# Shaping a minibinder for a PH domain

The target is the PH domain of Xenopus laevis 1-phosphatidylinositol 4,5-bisphosphate phosphodiesterase delta-4.

Target sequence: QLMQAGSPMRKVKSRSWKKQRYFKLQEDCMTIWYNSKKTGNTKSTFSISDIETVREGHQSEVLQSIAEEFKPELCFTIVFHGRRANLDLVANTPEEAQCWIQGLEKLIE

Starting binder: NKMRAKIVSIQIKILKRIISILDNITQRIGDKMFKLAMMGLAGTKRYKTLVKEQGTKANIIDTLNDILEKKQKELKRLQQ

Predicted complex (target, then binder):
């Protein structure tokens, strides 16, 4: 429901790179899209099947580096299979974070 | 074609600027929404309106990125 309507969350790459992005579970319930400013690769989608696990809280080096700015209940990390970089996210509310964490865990299995 | 390559190059520069402006707007909207959420106002009409505004701009950016990609491929062909 919330995932399909779209959620504004911060994508975090470092202490100095935190960007607001709009994340949306597409109608197929298998693809997540978010807006990107990247040149060269204009698609910022990933498949639920690419997700290995979801980690709640400050469970990455990146999120640990900003722990003083954002409460752990706002934060989660999507871990992908293979060599793909983690996706570190900060939601606006703990409820939105839990909706995404629990929703992704159900969609993975 | 020399003239067409110049026109396409200008179009690319304009698209990149528009995308950058829209991205900045989405950042400001997101920051405002986070402040409202910290005040306990994430359920309000104002917050929900901002979510829709940000979503609209995110979709526009996505469409412009698609157009930009097509223009970049066209320029590459014209320069062969």
């Amino acid at each position: 429901q919330l995932m399909q309507a779209g959620s504004p969350m911060r994508k975090v790459k470092s202490r100095s790179w935190k960007k607001q992005r709009y994340f949306k579970l597409q109608e197929d319930c298998m693809t997540i899209w978010y807006n990107s400013k990247k040149t060269g690769n204009t698609k910022s989608t990933f498949s639920i099947s690419d997700i290995e696990t979801v980690r709640e809280g400050h469970q990455s080096e990146v999120l640990q580096s900003i722990a003083e700015e954002f409460k752990p209940e706002l934060c989660f990390t999507i871990v992908f299979h293979g060599r793909r970089a983690n996706l570190d996210l900060v939601a606006n509310t703990p409820e939105e974070a839990q909706c995404w964490i629990q929703g992704l865990e159900k969609l993975i299995e | 074609n020399k003239m067409r390559a110049k026109i396409v190059s200008i179009q690319i520069k304009i698209l990149k600027r528009i995308i950058s402006i829209l991205d900045n707007i989405t950042q400001r909207i997101g920051d405002k929404m986070f402040k409202l959420a910290m005040m306990g106002l994430a359920g309000t009409k104002r917050y929900k309106t901002l979510v829709k505004e940000q979503g609209t701009k995110a979709n526009i950016i996505d469409t412009l990125n698609d157009i930009l990609e097509k223009k970049q491929k066209e320029l590459k062909r014209l320069q062969q």

All structures and binding outcomes here are computed predictions, not measurements.

## 1. F34V and E69L

Problem: What do F34V and E69L do to the starting binder?

Solution: Predicted affinity falls sharply, and no reliable complex emerges. In the binder's first helix, Phe34 lies against target Arg10, Phe70, Leu74 and Asn92, a patch valine is probably too short to cover. Binder Glu69 has no steady contact, though its replacement may also contribute.

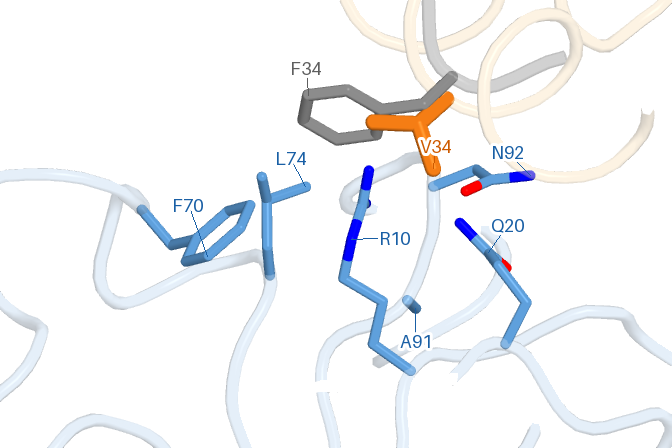
F34V overlaid on the earlier pose, with the old side chain gray, the new orange, and target residues including Arg10, Phe70 and Asn92 blue. In every panel, a dashed line is a polar contact in that particular model; a bond that most other predictions lack is treated as absent in the text.

## 2. Q27D and F34D

Problem: How does the first helix respond to Q27D and F34D?

Solution: This variant is predicted to bind much more weakly, with no trustworthy placement. Binder Gln27 originally touches target Lys19 and hydrogen-bonds to the Gln20 backbone. Aspartate shortens that reach and, at 34, would put charge against a partly nonpolar patch.

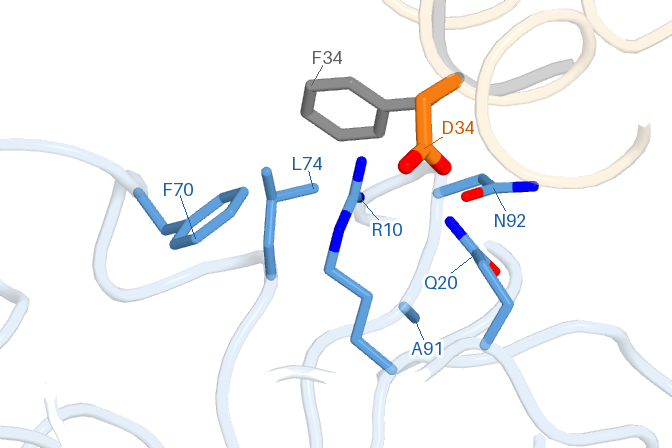
F34D overlaid on the earlier pose, near target Arg10, Phe70 and Leu74.

## 3. G30Q and V51F

Problem: What follows from the larger side chains of G30Q and V51F?

Solution: Computed binding is about unchanged, though the pose shifts. Binder Gly30's backbone bonds to target Gln20; glutamine also bonds there and reaches Pro8 and Asn92. Binder position 51 trades target Pro8 for Tyr22. The new contacts bring no clear advantage, so the starting design stays.

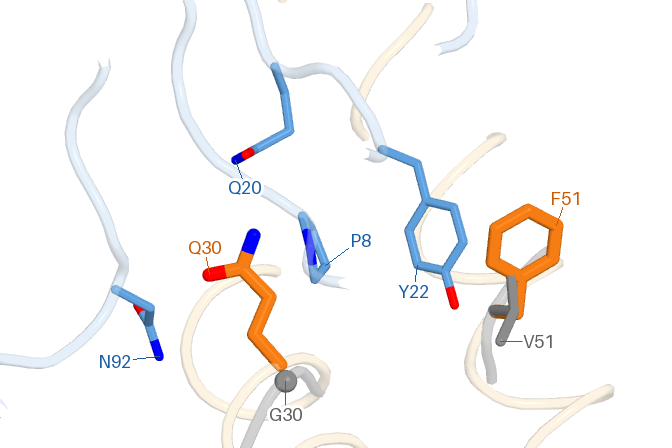
G30Q and V51F near target Pro8, Gln20 and Tyr22, with the old binder overlaid on the new pose.

## 4. D31T, F34D and A37T

Problem: What about D31T, F34D and A37T, along one helical face?

Solution: The variant comes out far behind in the prediction and cannot be placed reliably. Besides the Phe34 ring, it removes binder Asp31's charge, which pairs with target Arg10, and enlarges binder Ala37 beside target Asn92. Any of these could matter.

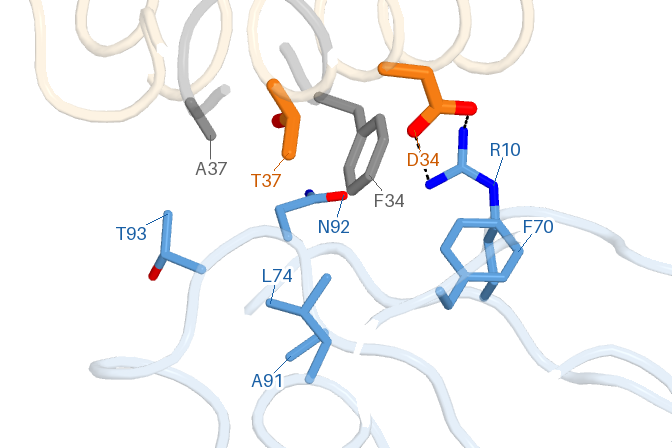
F34D and A37T near target Arg10, Phe70 and Asn92.

## 5. D31L, D62N and E69Y

Problem: D31L, D62N and E69Y each remove a negative charge. What happens?

Solution: Computed binding goes down steeply, leaving the pose uncertain. Leucine cannot reproduce binder Asp31's salt bridge to target Arg10, a plausible cause. Asparagine may also alter the hydrogen bond between binder Asp62, in the second helix, and target Trp33.

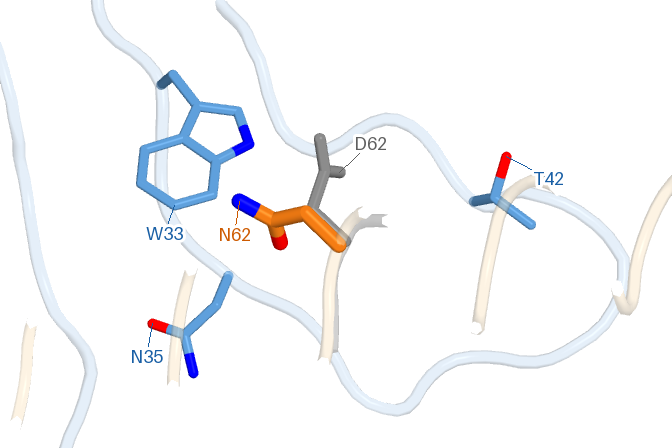
D62N overlaid on the earlier pose, near target Trp33, Asn35 and Thr42.

## 6. Q27D, F34Y and N59G

Problem: How do Q27D, F34Y and N59G fare together?

Solution: The result is expected to be a much weaker binder, without a dependable pose. Tyrosine keeps the ring at 34 but adds a hydroxyl. It need not be responsible: Asp27 may miss the target's Gln20 backbone, and glycine may loosen the binder's helix where Asn59 grazes target Trp33.

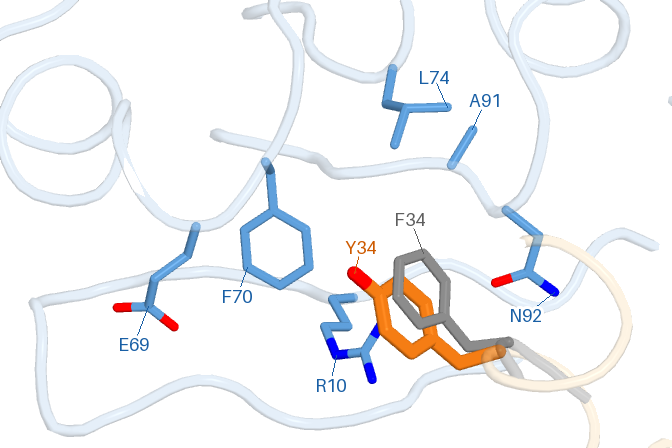
F34Y overlaid on the earlier pose, near target Arg10, Phe70 and Leu74.

## 7. Y47N and A58E

Problem: What do Y47N and A58E bring to the second helix?

Solution: Predicted affinity drops greatly, and no convincing complex forms. Asparagine may be too short to keep binder Tyr47's hydrogen bond to target Asn92. Glutamate may crowd target Tyr22 and Asn35, where the binder's small Ala58 rests.

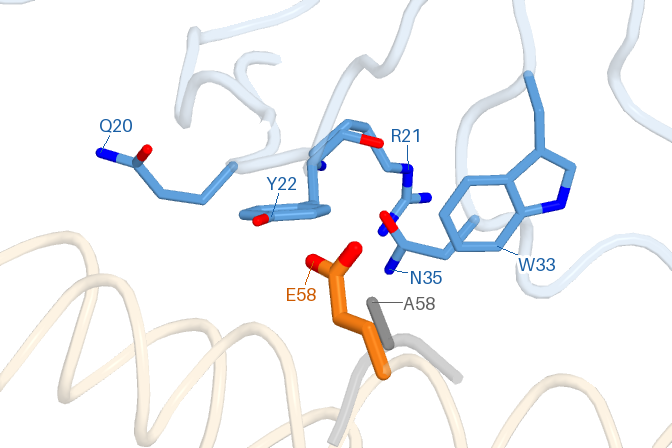
A58E overlaid on the earlier pose, near target Tyr22, Trp33 and Asn35.

## 8. I61Q, D62Q and D66S

Problem: Still from the starting design, where do I61Q, D62Q and D66S lead?

Solution: This variant is predicted to bind more tightly and becomes the best design so far. Where binder Ile61 only brushes a target loop, Gln61 hydrogen-bonds to its Asn35 and Ser36 backbone. Binder Gln62 stays against target Trp33, but bonds to the Ser36 backbone instead. Long amides seem to suit this polar loop. Binder Ser66 makes no steady contact, while Tyr47 gains a bond to target Glu96.

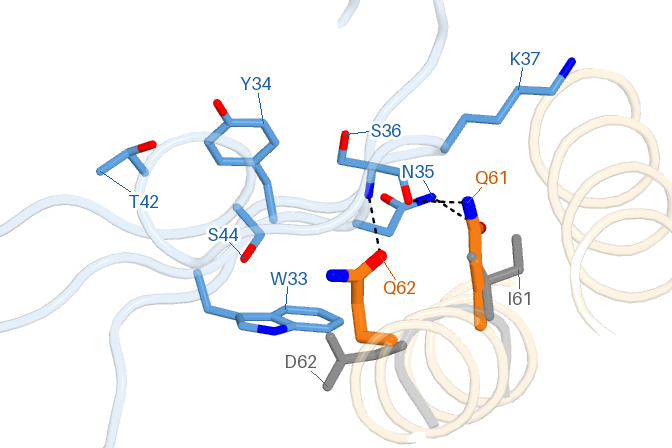
D62Q and I61Q near target Trp33, Asn35 and Ser36.

## 9. F34I and V51L

Problem: On this new background, what do the nonpolar substitutions F34I and V51L do?

Solution: Computed binding falls a long way. Binder Leu51 touches target Pro8, but Ile34 leaves target Phe70 and Asn92, touching Arg10 and Gln20. The salt bridge to target Arg10 and the bond to Glu96 also vanish. Hydrophobicity alone may not replace a flat ring.

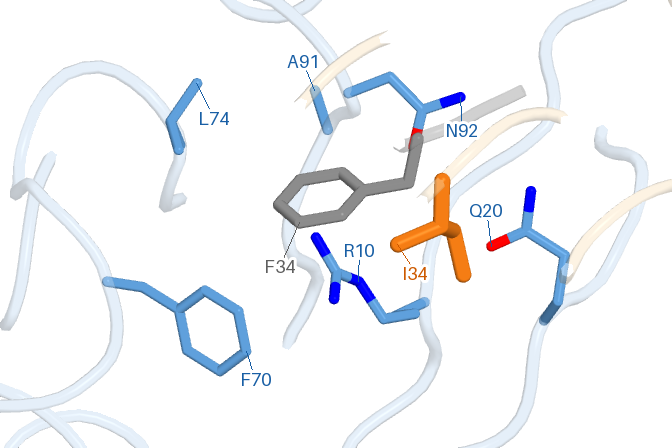
F34I near target Arg10, Gln20, Phe70 and Asn92.

## 10. D31E and M33T

Problem: D31E lengthens one side chain and M33T shortens another. What results?

Solution: Predicted affinity rises greatly, making this the best design so far. Binder Glu31 keeps the salt bridge to target Arg10 and also lies against Gln20. Binder Thr33 retains methionine's contact with target Pro8 and adds a hydrogen bond to Asn92. Either substitution could drive the gain, which comes despite lost hydrogen bonds to target Gln20 and binder Phe34's departure from target Arg10.

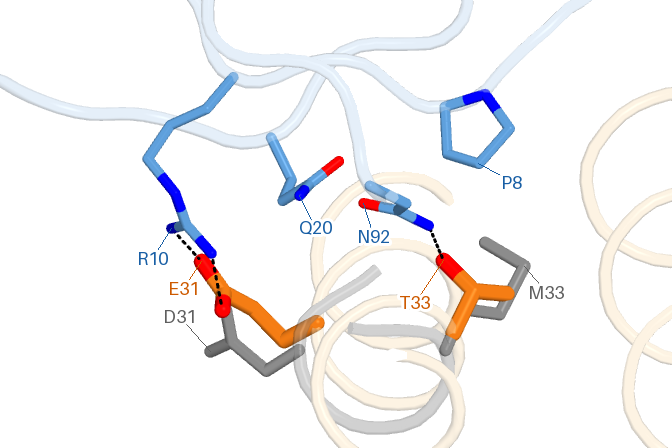
D31E and M33T near target Pro8, Arg10, Gln20 and Asn92.

## 11. Q61I and Q62D

Problem: What if Q61I and Q62D restore the starting residues?

Solution: The variant comes out behind in the prediction. Binder position 61 loses its bond to the target's Ser36 backbone. Binder Gln62, by now bonded to target Lys24, Gln26 and Asn41, gives way to an aspartate that bonds to Trp33 and touches Lys43. The glutamine pair is kept.

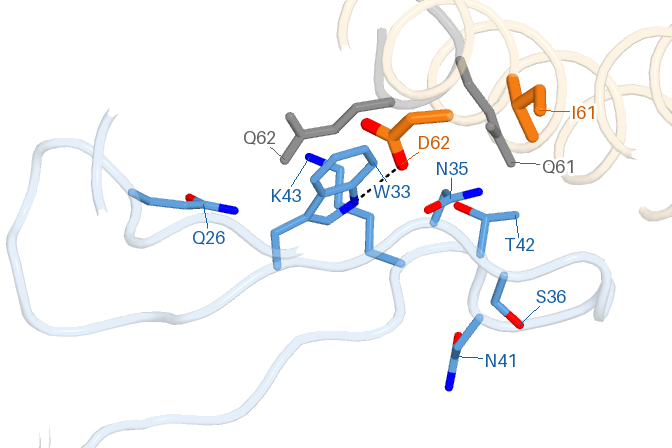
Q62D and Q61I near target Gln26, Trp33 and Ser36.

## 12. N24W, Q62W and N65K

Problem: How does the interface take N24W, Q62W and N65K?

Solution: Predicted affinity holds roughly level, and the variant is not adopted. Binder position 24 loses its bond to target Lys37. Binder Trp62 gives up target Lys24 and Gln26 but lies against Trp33, Asn41 and Thr45. At binder position 65, lysine bonds to the target backbone at Ser36 and Lys38 instead of Gly40. Gains and losses may cancel.

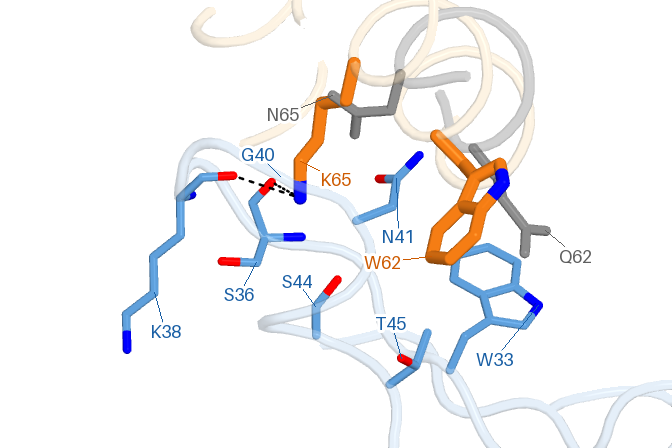
Q62W and N65K near target Trp33, Ser36, Lys38 and Asn41.

## 13. Q54W, Q62D and E69Q

Problem: What comes of Q54W, Q62D and E69Q?

Solution: Much weaker binding is predicted, in a different pose. Binder Gln54 touches target Tyr22, whereas tryptophan also spreads over Pro8, Gln20 and Arg21. Binder Asp62 leaves target Trp33 for a salt bridge with Arg21, and binder position 69 remains marginal. The bulky tryptophan may force this rearrangement.

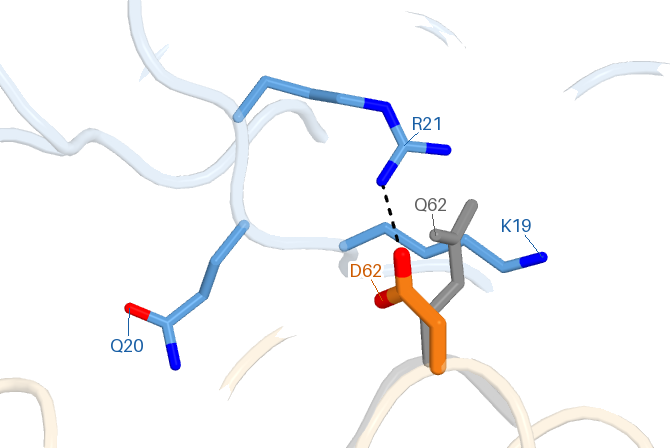
Q62D near target Lys19, Gln20 and Arg21, with the old binder overlaid on the new pose.

## 14. T33K, A58L and Q62N

Problem: What is the effect of T33K, A58L and Q62N?

Solution: Computed binding plunges, with no credible placement. Lysine removes the binder's Thr33 hydroxyl beside target Asn92, leucine may crowd target Tyr22 and Trp33, and asparagine may fall short of target Lys24 and Gln26. These effects cannot be separated.

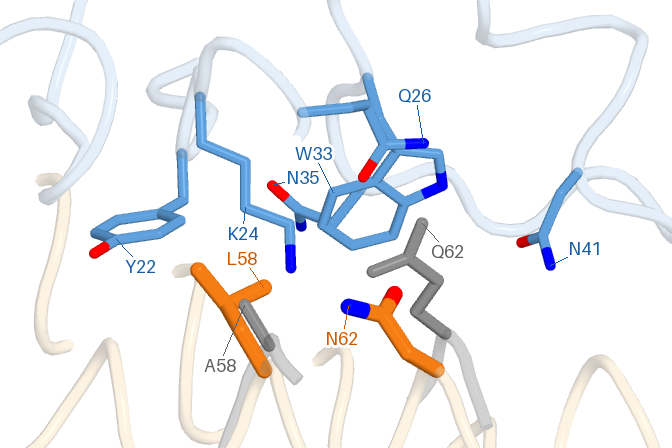
Q62N and A58L overlaid on the earlier pose, near target Tyr22, Lys24 and Trp33.

## 15. Y47I, L68F and E69Q

Problem: How do Y47I, L68F and E69Q compare with the best design so far?

Solution: This is expected to be a far weaker binder, and its pose is unresolved. Isoleucine cannot make binder Tyr47's hydrogen bonds to target Asn92 and Glu96. Phenylalanine may also fit less well than binder Leu68 against target Thr39.

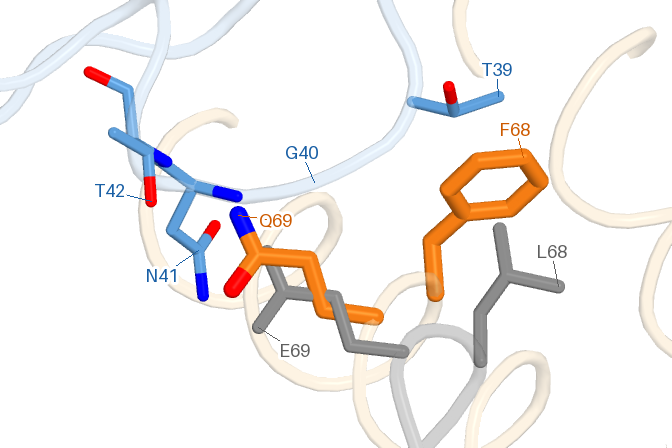
E69Q and L68F overlaid on the earlier pose, near target Thr39, Gly40 and Asn41.

## 16. Q54M and Q62D

Problem: What happens when Q62D is paired with Q54M?

Solution: Predicted binding is essentially unchanged, so neither is carried forward. Binder Met54 extends beyond target Tyr22 to Pro8, Gln20 and Arg21, perhaps offsetting binder Asp62's exchange of glutamine's hydrogen bonds for one to target Trp33. Q62D alone therefore seems unlikely to explain variant 13.

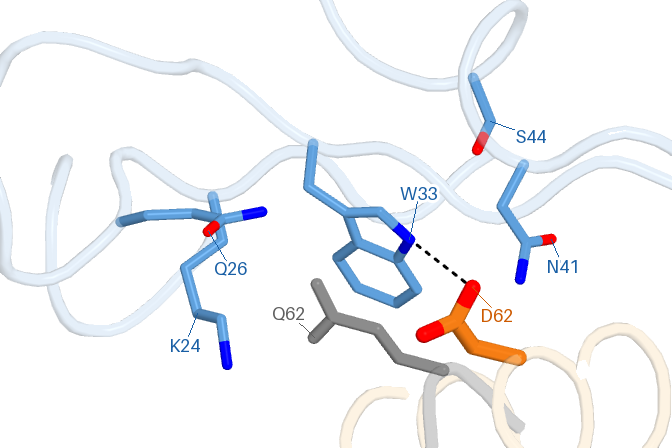
Q62D near target Lys24, Gln26 and Trp33.

## What the predictions favor

The best design overall is variant 10, carrying D31E, M33T, I61Q, D62Q and D66S. Its complex is confidently modelled, and it is predicted to bind far more tightly than the start.

Final sequence: NKMRAKIVSIQIKILKRIISILDNITQRIGEKTFKLAMMGLAGTKRYKTLVKEQGTKANIQQTLNSILEKKQKELKRLQQ

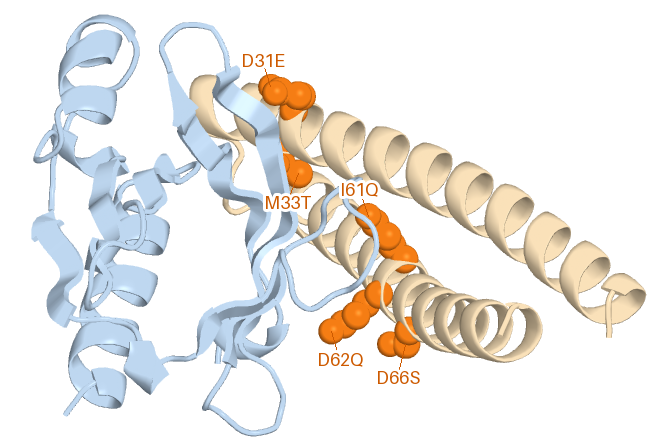
The final complex, with the target pale blue, the binder pale orange and side chains that differ from the start as orange spheres.

On the binder's first helix, the predictions favor glutamate at 31 opposite target Arg10, together with threonine at 33, whose small polar side chain meets target Pro8 and Asn92. They also favor phenylalanine at 34 against target Phe70. Every variant replacing it falls far behind, although each carries other substitutions.

On the second helix, they favor tyrosine at 47 to reach target Asn92 and Glu96, a small alanine at 58 against target Tyr22 and Trp33, and glutamines at 61 and 62 to hydrogen-bond with the target's Ser36 loop and the surface around Lys24. Position 62 appears more tolerant, accepting tryptophan or aspartate in some combinations.

Judging from combined substitutions, the predictions disfavor losing the acid at 31 or the rings at 34 and 47, shortening 27 to aspartate, enlarging 58, and placing tryptophan at 54. Added contacts do not by themselves raise predicted affinity.